Scientist: The target is a class I SAM-dependent methyltransferase from Actinomycetes, possibly just one domain of it: MTTESFDREFWERRWTQVIREHPDQVAGRPPNAHLLGQVGDLPPGRALDAGCGHGAEAIWLAASGWQVTAVDFSAAALEHARTTARAIGADVVERIDWVEGDLGSWTPAPRHFDLVSCLYVHVNGSVAEMVTRLGNGVAPGGTLFLVGHLPVDP

The starting design is an 81-residue minibinder: GPLLKIEDEEKEGDIIMTIKFSEDYEERPKPDPEEVSELLKKIVELRQKAKGAEELKKIIEEKYGELLKKFGIELEAKDNN

Predicted complex (target, then binder):
Amino acid sequence: MTTESFDREFWERRWTQVIREHPDQVAGRPPNAHLLGQVGDLPPGRALDAGCGHGAEAIWLAASGWQVTAVDFSAAALEHARTTARAIGADVVERIDWVEGDLGSWTPAPRHFDLVSCLYVHVNGSVAEMVTRLGNGVAPGGTLFLVGHLPVDP
Amino acid sequence: GPLLKIEDEEKEGDIIMTIKFSEDYEERPKPDPEEVSELLKKIVELRQKAKGAEELKKIIEEKYGELLKKFGIELEAKDNN
């Protein structure tokens, strides 16, 4: 019996409620709608949220059954993300590994992730080298999902 | 350490890229990391010049379609409208 049917609109309303109830602790936005549309029909596996910020996408993925590694440079953002996850539920907390890391040099385990998501991330240095490192982390049959304009390194 | 600037707002004209790796990816001739890096760099540069995702997809397929097929990589692009 499967319990993973998860209405994206229901989750977005719940996320809005969490932000409303915890305004000083949660400065994030709702999960990116393009990511939700892209991966909502995929069977859950291992996901990397590269540049996770305050954790909206990582938490949504975990709530959807994914085992998530969430990487961000900011220890403060990660601590806020952990607090949000605790407010949502223990199953979310158990599915996320929060990692403080600089995407300008951080390297995923090779061929490890079924989904690598990189949304609106900027680095000092080569965007192409960052994307290559992230791509090397994608397992066979997996997906690298990129959104944003990267003006730092044309 | 490096300065990170994160934009949390979508912009008109942004292109959403999905890069899929085949299930037999490890069985294919693996690209040299420099080849993958150069390919991704060229794709990003083309994105800045394209009028939208459909034009970008046509140019990428024309110029890099055989290389993507060789490496077992499939690229999709969509406009953020």

Where does it sit?

Colleague: Its first strand pairs with the target strand around L144 and L146, while its first helix lies against target A128 and V131. The structures are computed, and each effect on binding is a model's judgment of the interface, not a measurement.

Scientist: What does F21N do? Binder F21 rests against target V138 and forms backbone hydrogen bonds with G141 and G142.

Colleague: The predicted effect is strongly negative, and the binder cannot be placed reliably. A small polar amide probably cannot replace the ring's hydrophobic contact.

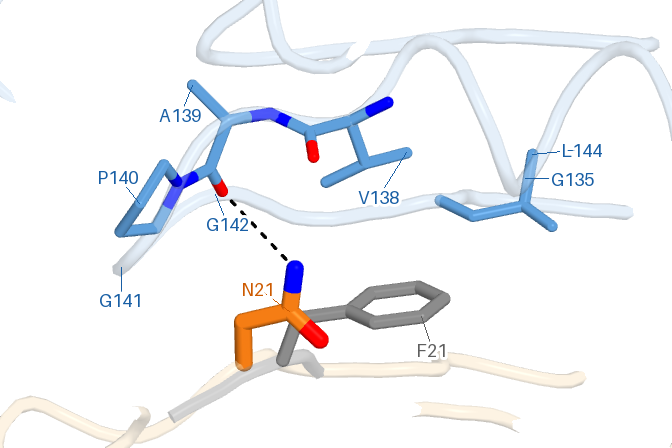
F21N near target V138, G141 and G142, with the old side chain gray, the new one orange and target residues blue. Each close-up shows one of several predicted models, with close polar atoms joined by dashes; the text follows the consensus of the predictions, so the two can differ.

Scientist: What about E7A, D8N, K20D and R47Q together? Binder E7 has no regular contact, D8 forms a salt bridge with target R29, K20 grazes Q38, G142 and T143, and R47 grazes G148.

Colleague: Predicted affinity falls sharply, with no dependable pose. Losing the salt bridge may matter, but the changes cannot be separated.

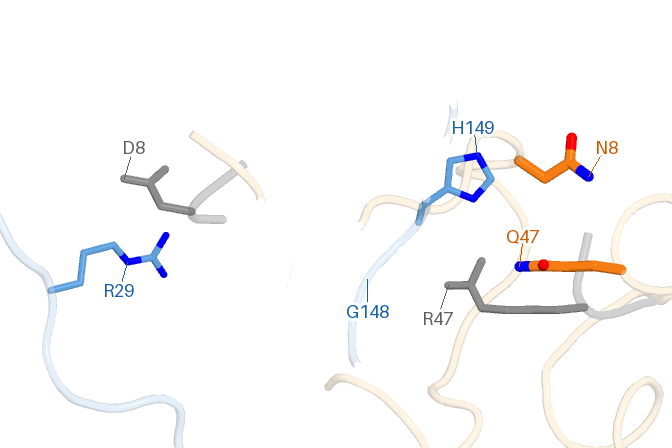
R47Q and D8N, overlaid on the parent's pose, with target R29, G148 and H149.

Scientist: And L3K? That loop leucine has no lasting target contact.

Colleague: It is predicted to stabilize the complex greatly, and this design becomes the parent. The lysine only brushes target H122, which doesn't explain so large a gain.

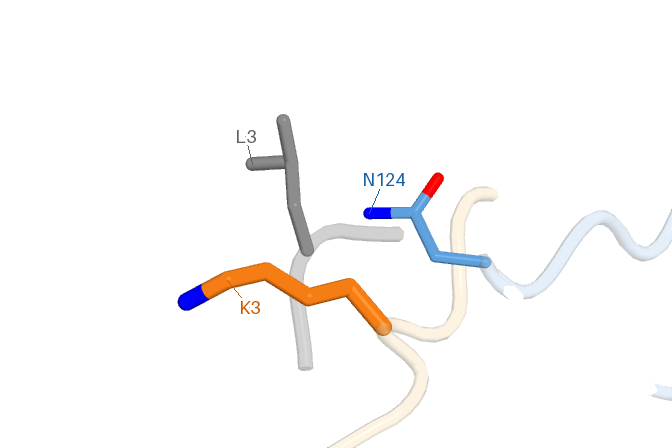
L3K with target N124.

Scientist: How do I6L and E23T fare? Both are in binder loops, I6 with no regular partner and E23 against target G141.

Colleague: Predicted affinity falls. L6 reaches target R29, but T23 only skims P140 and G141, and binder K41 loses target A128. Those losses may outweigh the new contact.

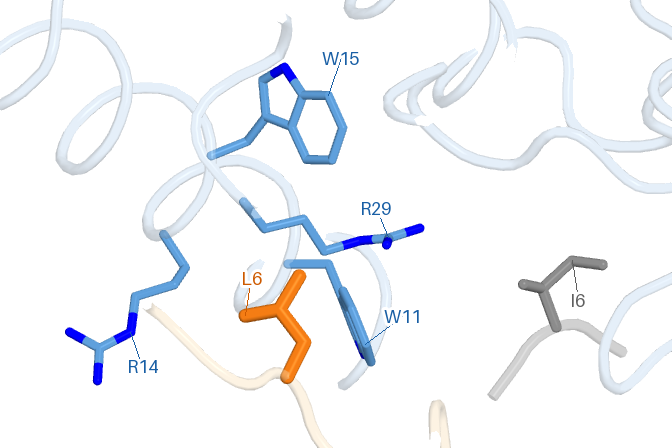
I6L with target W11, R14, W15 and R29, the parent overlaid on the new pose.

Scientist: What about T18I? This strand threonine touches target Q38 and hydrogen-bonds to it.

Colleague: The predicted effect is negative. Isoleucine still meets Q38 and adds target F145, but has no hydroxyl. The hydrogen bond seems worth more than extra hydrophobic contact.

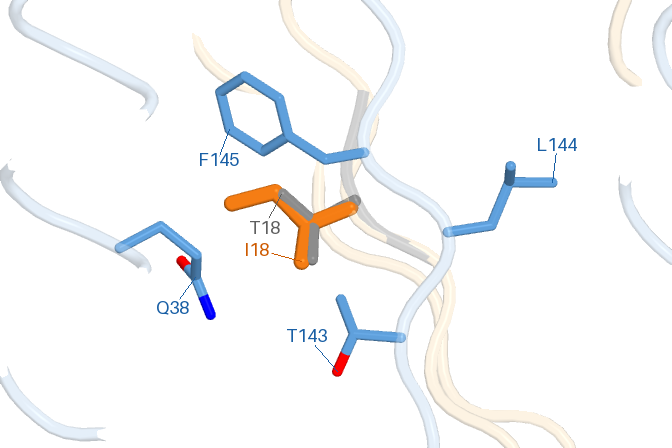
T18I with target Q38 and F145.

Scientist: Take K5P, E9D, F21N and R47E. Binder K5 has no stable partner, E9 grazes target Y120, F21 sits on V138, and R47 skims L146 through G148 and P151.

Colleague: They are predicted to destabilize the complex severely, leaving its arrangement uncertain. F21N did that alone and may suffice here, so we learn little about the others.

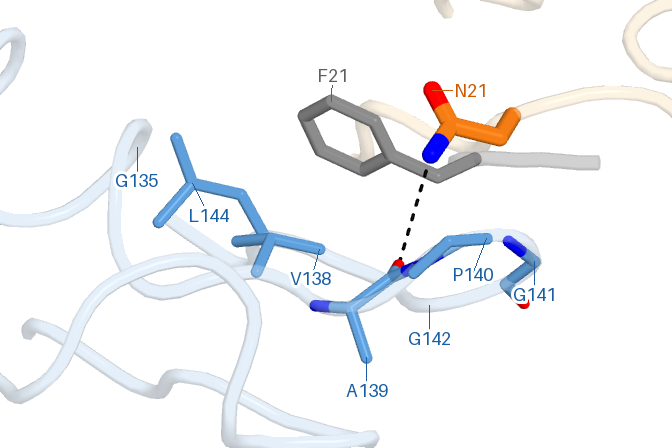
F21N with target V138, G141, G142 and L144.

Scientist: And P2R, replacing a loop proline with no persistent target contact?

Colleague: Predicted affinity falls. The arginine just brushes target N124, and the contacts offer no clear reason.

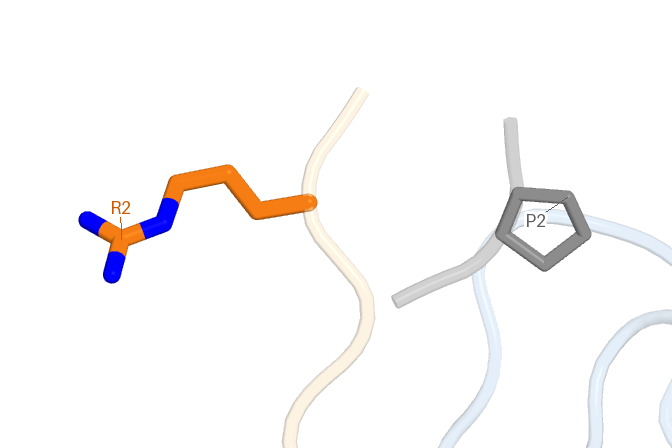
P2R, with the parent overlaid on the new pose and no target residue near enough to draw.

Scientist: What of K3G, S37E, R47M and E62D? Binder K3 grazes target H122. In the first helix, S37 skims target T132 and N136, and R47 skims L146 through G148 and P151. E62, in the second helix, has no regular contact.

Colleague: Predicted affinity rises, and all four pass into the new parent. M47 settles against target L146 and V147, and E37 against T132. G3 brushes H122 and V123, while D62 stays free. Binder G13 gains a backbone hydrogen bond to target L150, D14 bonds to H34 in place of N80, and I15 takes over G148 from D14. Methionine plausibly suits that hydrophobic patch better than arginine, though the credit cannot be assigned.

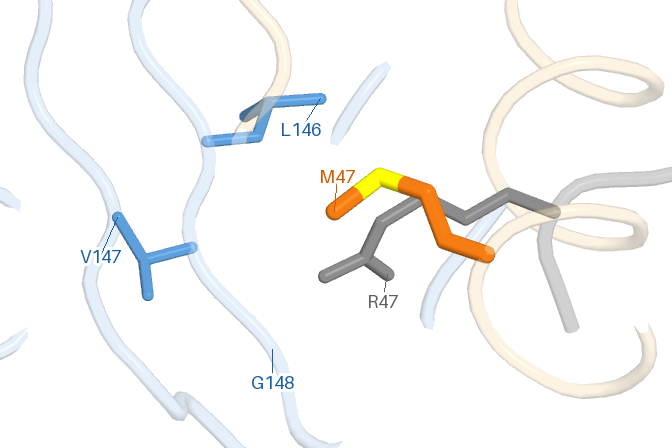
R47M with target L146, V147 and G148.

Scientist: Then what does M47Q do alone, with the methionine lying on target L146 and V147?

Colleague: The predicted effect is strongly negative. Glutamine merely grazes target G148, and the new contacts of binder G13, D14 and I15 disappear. Since the side chains are similar in size, hydrophobic character is probably what matters, perhaps also steadying the neighboring strand.

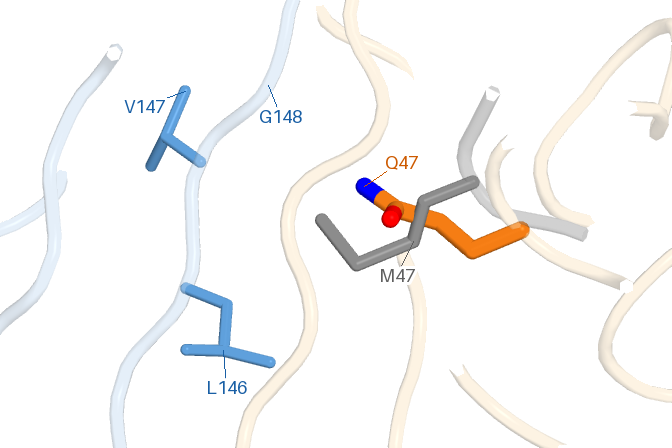
M47Q with target L146, V147 and G148.

Scientist: How about T18I with K63L? Binder T18 bonds to target Q38, and K63, in the second helix, has no regular partner.

Colleague: The pair is predicted to destabilize the complex. L63 remains free, while I18 again trades the hydrogen bond for contact with target F145, consistent with T18I alone. Binder D14 also loses its bond to target H34.

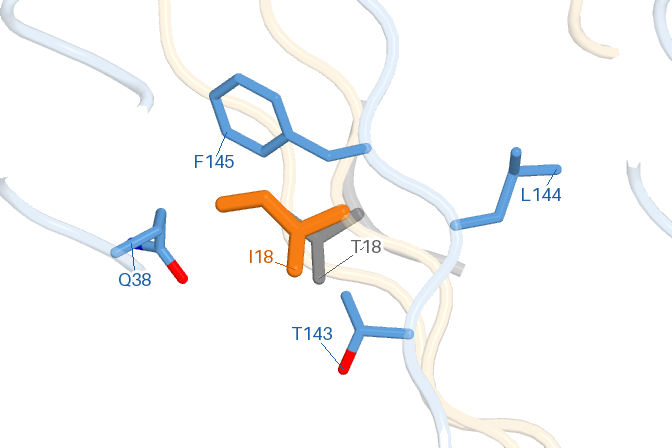
T18I with target Q38, T143 and F145.

Scientist: And E26V with A50M? In binder loops, E26 leans on target P140, and A50 lightly touches L150 and P151.

Colleague: Predicted affinity falls. V26 meets target R111 and P140, but M50 only grazes L150. Although binder E37 gains hydrogen bonds, G13, D14 and I15 lose their links to target L150, H34 and G148, which may be the greater cost.

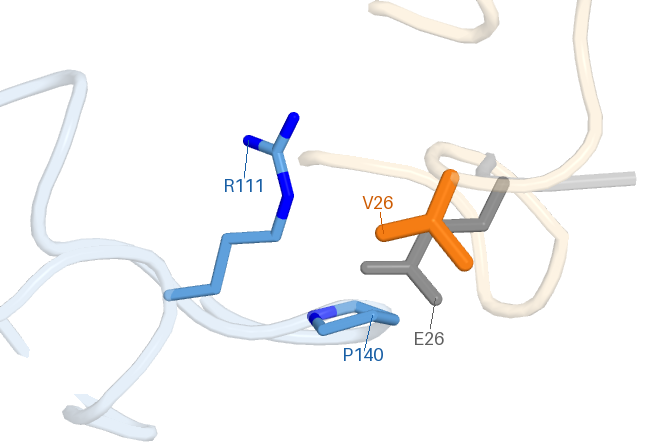
E26V with target R111 and P140.

Scientist: What happens with D8P and L40G? Binder D8 now just brushes target R29 and Y120, and L40 skims V131, T132, G135 and L144.

Colleague: The predicted effect is negative, and the binder shifts. P8 has no lasting contact, G40 grazes target A128, and binder T18 loses target Q38. Binder E37 also approaches the like-charged target E129. Glycine may loosen the helix, though proline could contribute.

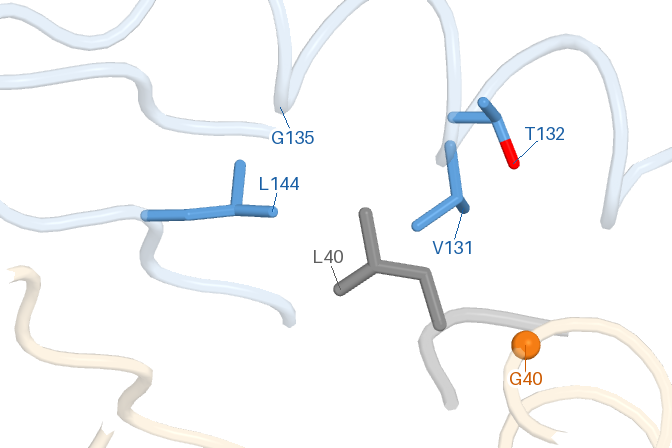
L40G with target V131, T132, G135 and L144.

Scientist: Consider K5R, I19V, L40Q and K41L. Binder K5 grazes target Y120, I19 contacts and backbone-pairs with L144, L40 skims the surface around V131, and K41 rests on A128.

Colleague: Predicted affinity falls steeply. Yet R5 forms a salt bridge with target E57 and touches G51 and L119, V19 keeps L144, and Q40 bonds to T132. L41 only brushes A128. The binder's N-terminal stretch gains contacts while G13, D14 and I15 lose some, possibly a poor exchange.

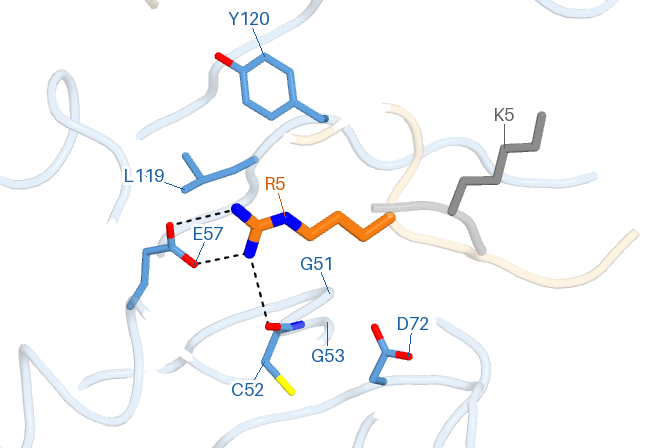
K5R with target G51, E57, L119 and Y120.

Scientist: What about E10Q and P33K? Neither the binder's loop glutamate nor its helix proline has a regular contact in this parent.

Colleague: The predicted effect is positive, giving a new parent. Neither replacement engages the target steadily, though binder E12 gains target V152 and E26 loses P140. The benefit may be indirect, and the contacts don't settle its source.

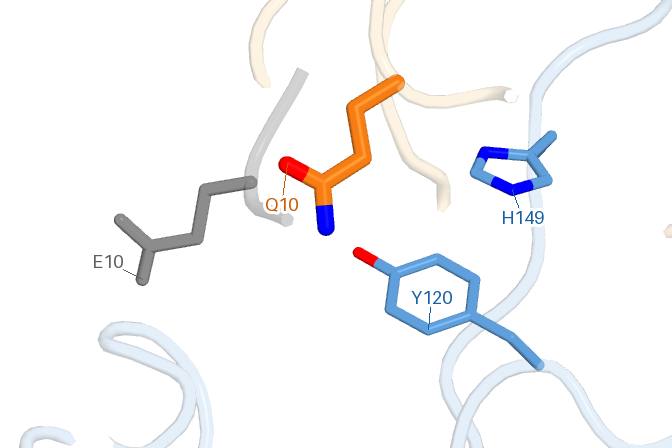
E10Q with target Y120 and H149, the parent overlaid on the new pose.

Scientist: And T18I with K20Y? Binder T18 has its bond to target Q38, while K20 grazes G142 and T143.

Colleague: Together they are predicted to destabilize the complex. I18 touches target Q38 and F145, and Y20 bonds to Q38 and lies against T143. Binder D14 and E12 lose target H34 and V152. Bonding to Q38 from another position apparently doesn't compensate.

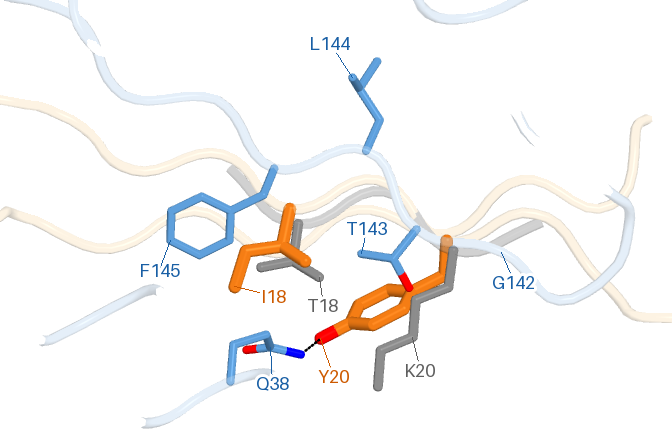
T18I and K20Y with target Q38, T143 and F145.

Scientist: How do D14T and F21M fare? Binder D14 hydrogen-bonds to target H34, Y120 and H149, and F21 sits on V138.

Colleague: Predicted affinity falls. M21 preserves the phenylalanine's contacts, whereas T14 touches only Y120, without those hydrogen bonds. That suggests the carboxylate matters, although neither change is tested alone.

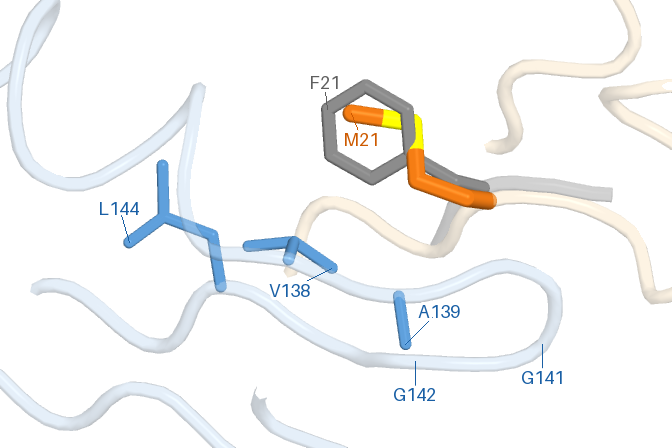
F21M with target V138, G141 and G142.

Scientist: What of P2N, K20Q, V44Q and N81V? Binder P2 has no regular partner, K20 grazes target G142 and T143, V44 nestles against V127, A128 and V131, and N81 touches L150.

Colleague: The predicted effect is negative. N2 stays free, Q20 bonds to target G141, G142 and T143, and Q44 and V81 keep the old partners. Binder I15 loses target G148. A polar amide on the hydrophobic patch at position 44 is a plausible cause, but isn't isolated.

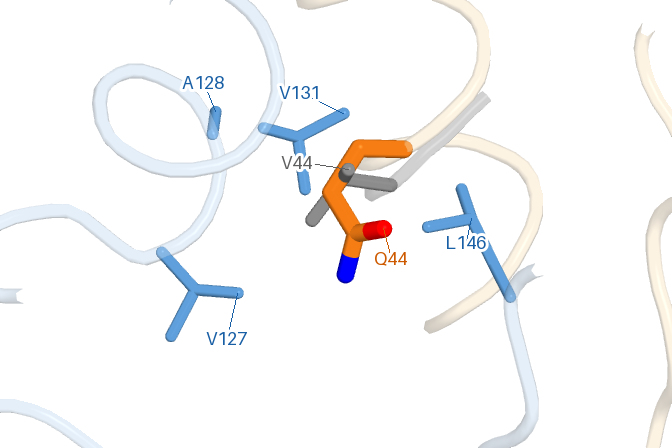
V44Q with target V127, A128 and V131.

Scientist: Which design comes out best?

Colleague: The one carrying L3G, E10Q, P33K, S37E, R47M and E62D. Its interface is modelled with confidence, and its predicted affinity is far above the starting design's: GPGLKIEDEQKEGDIIMTIKFSEDYEERPKPDKEEVEELLKKIVELMQKAKGAEELKKIIEDKYGELLKKFGIELEAKDNN

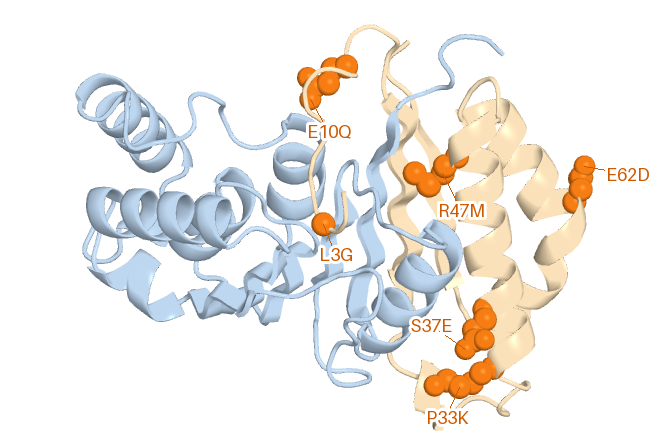
The whole final complex, with the target pale blue, the binder pale orange and side chains that differ from the start as orange spheres.

Scientist: So what does this target want?

Colleague: The predictions favor a binder strand that pairs its backbone with the target from G141 to L150, with hydrophobic I15, I16, M17 and I19 lying along it. They favor a bulky hydrophobe at binder position 21 against target V138, methionine at 47 against L146 and V147, and threonine at 18 bonding to Q38. Less certainly, they favor aspartate at 14 for target H34, Y120 and H149, and valine at 44 for V127 and V131.

They disfavor polar amides at 21 and 47, isoleucine at 18, and possibly glycine at 40. New contacts elsewhere tend not to raise predicted affinity when binder residues 13 to 15 lose their hold.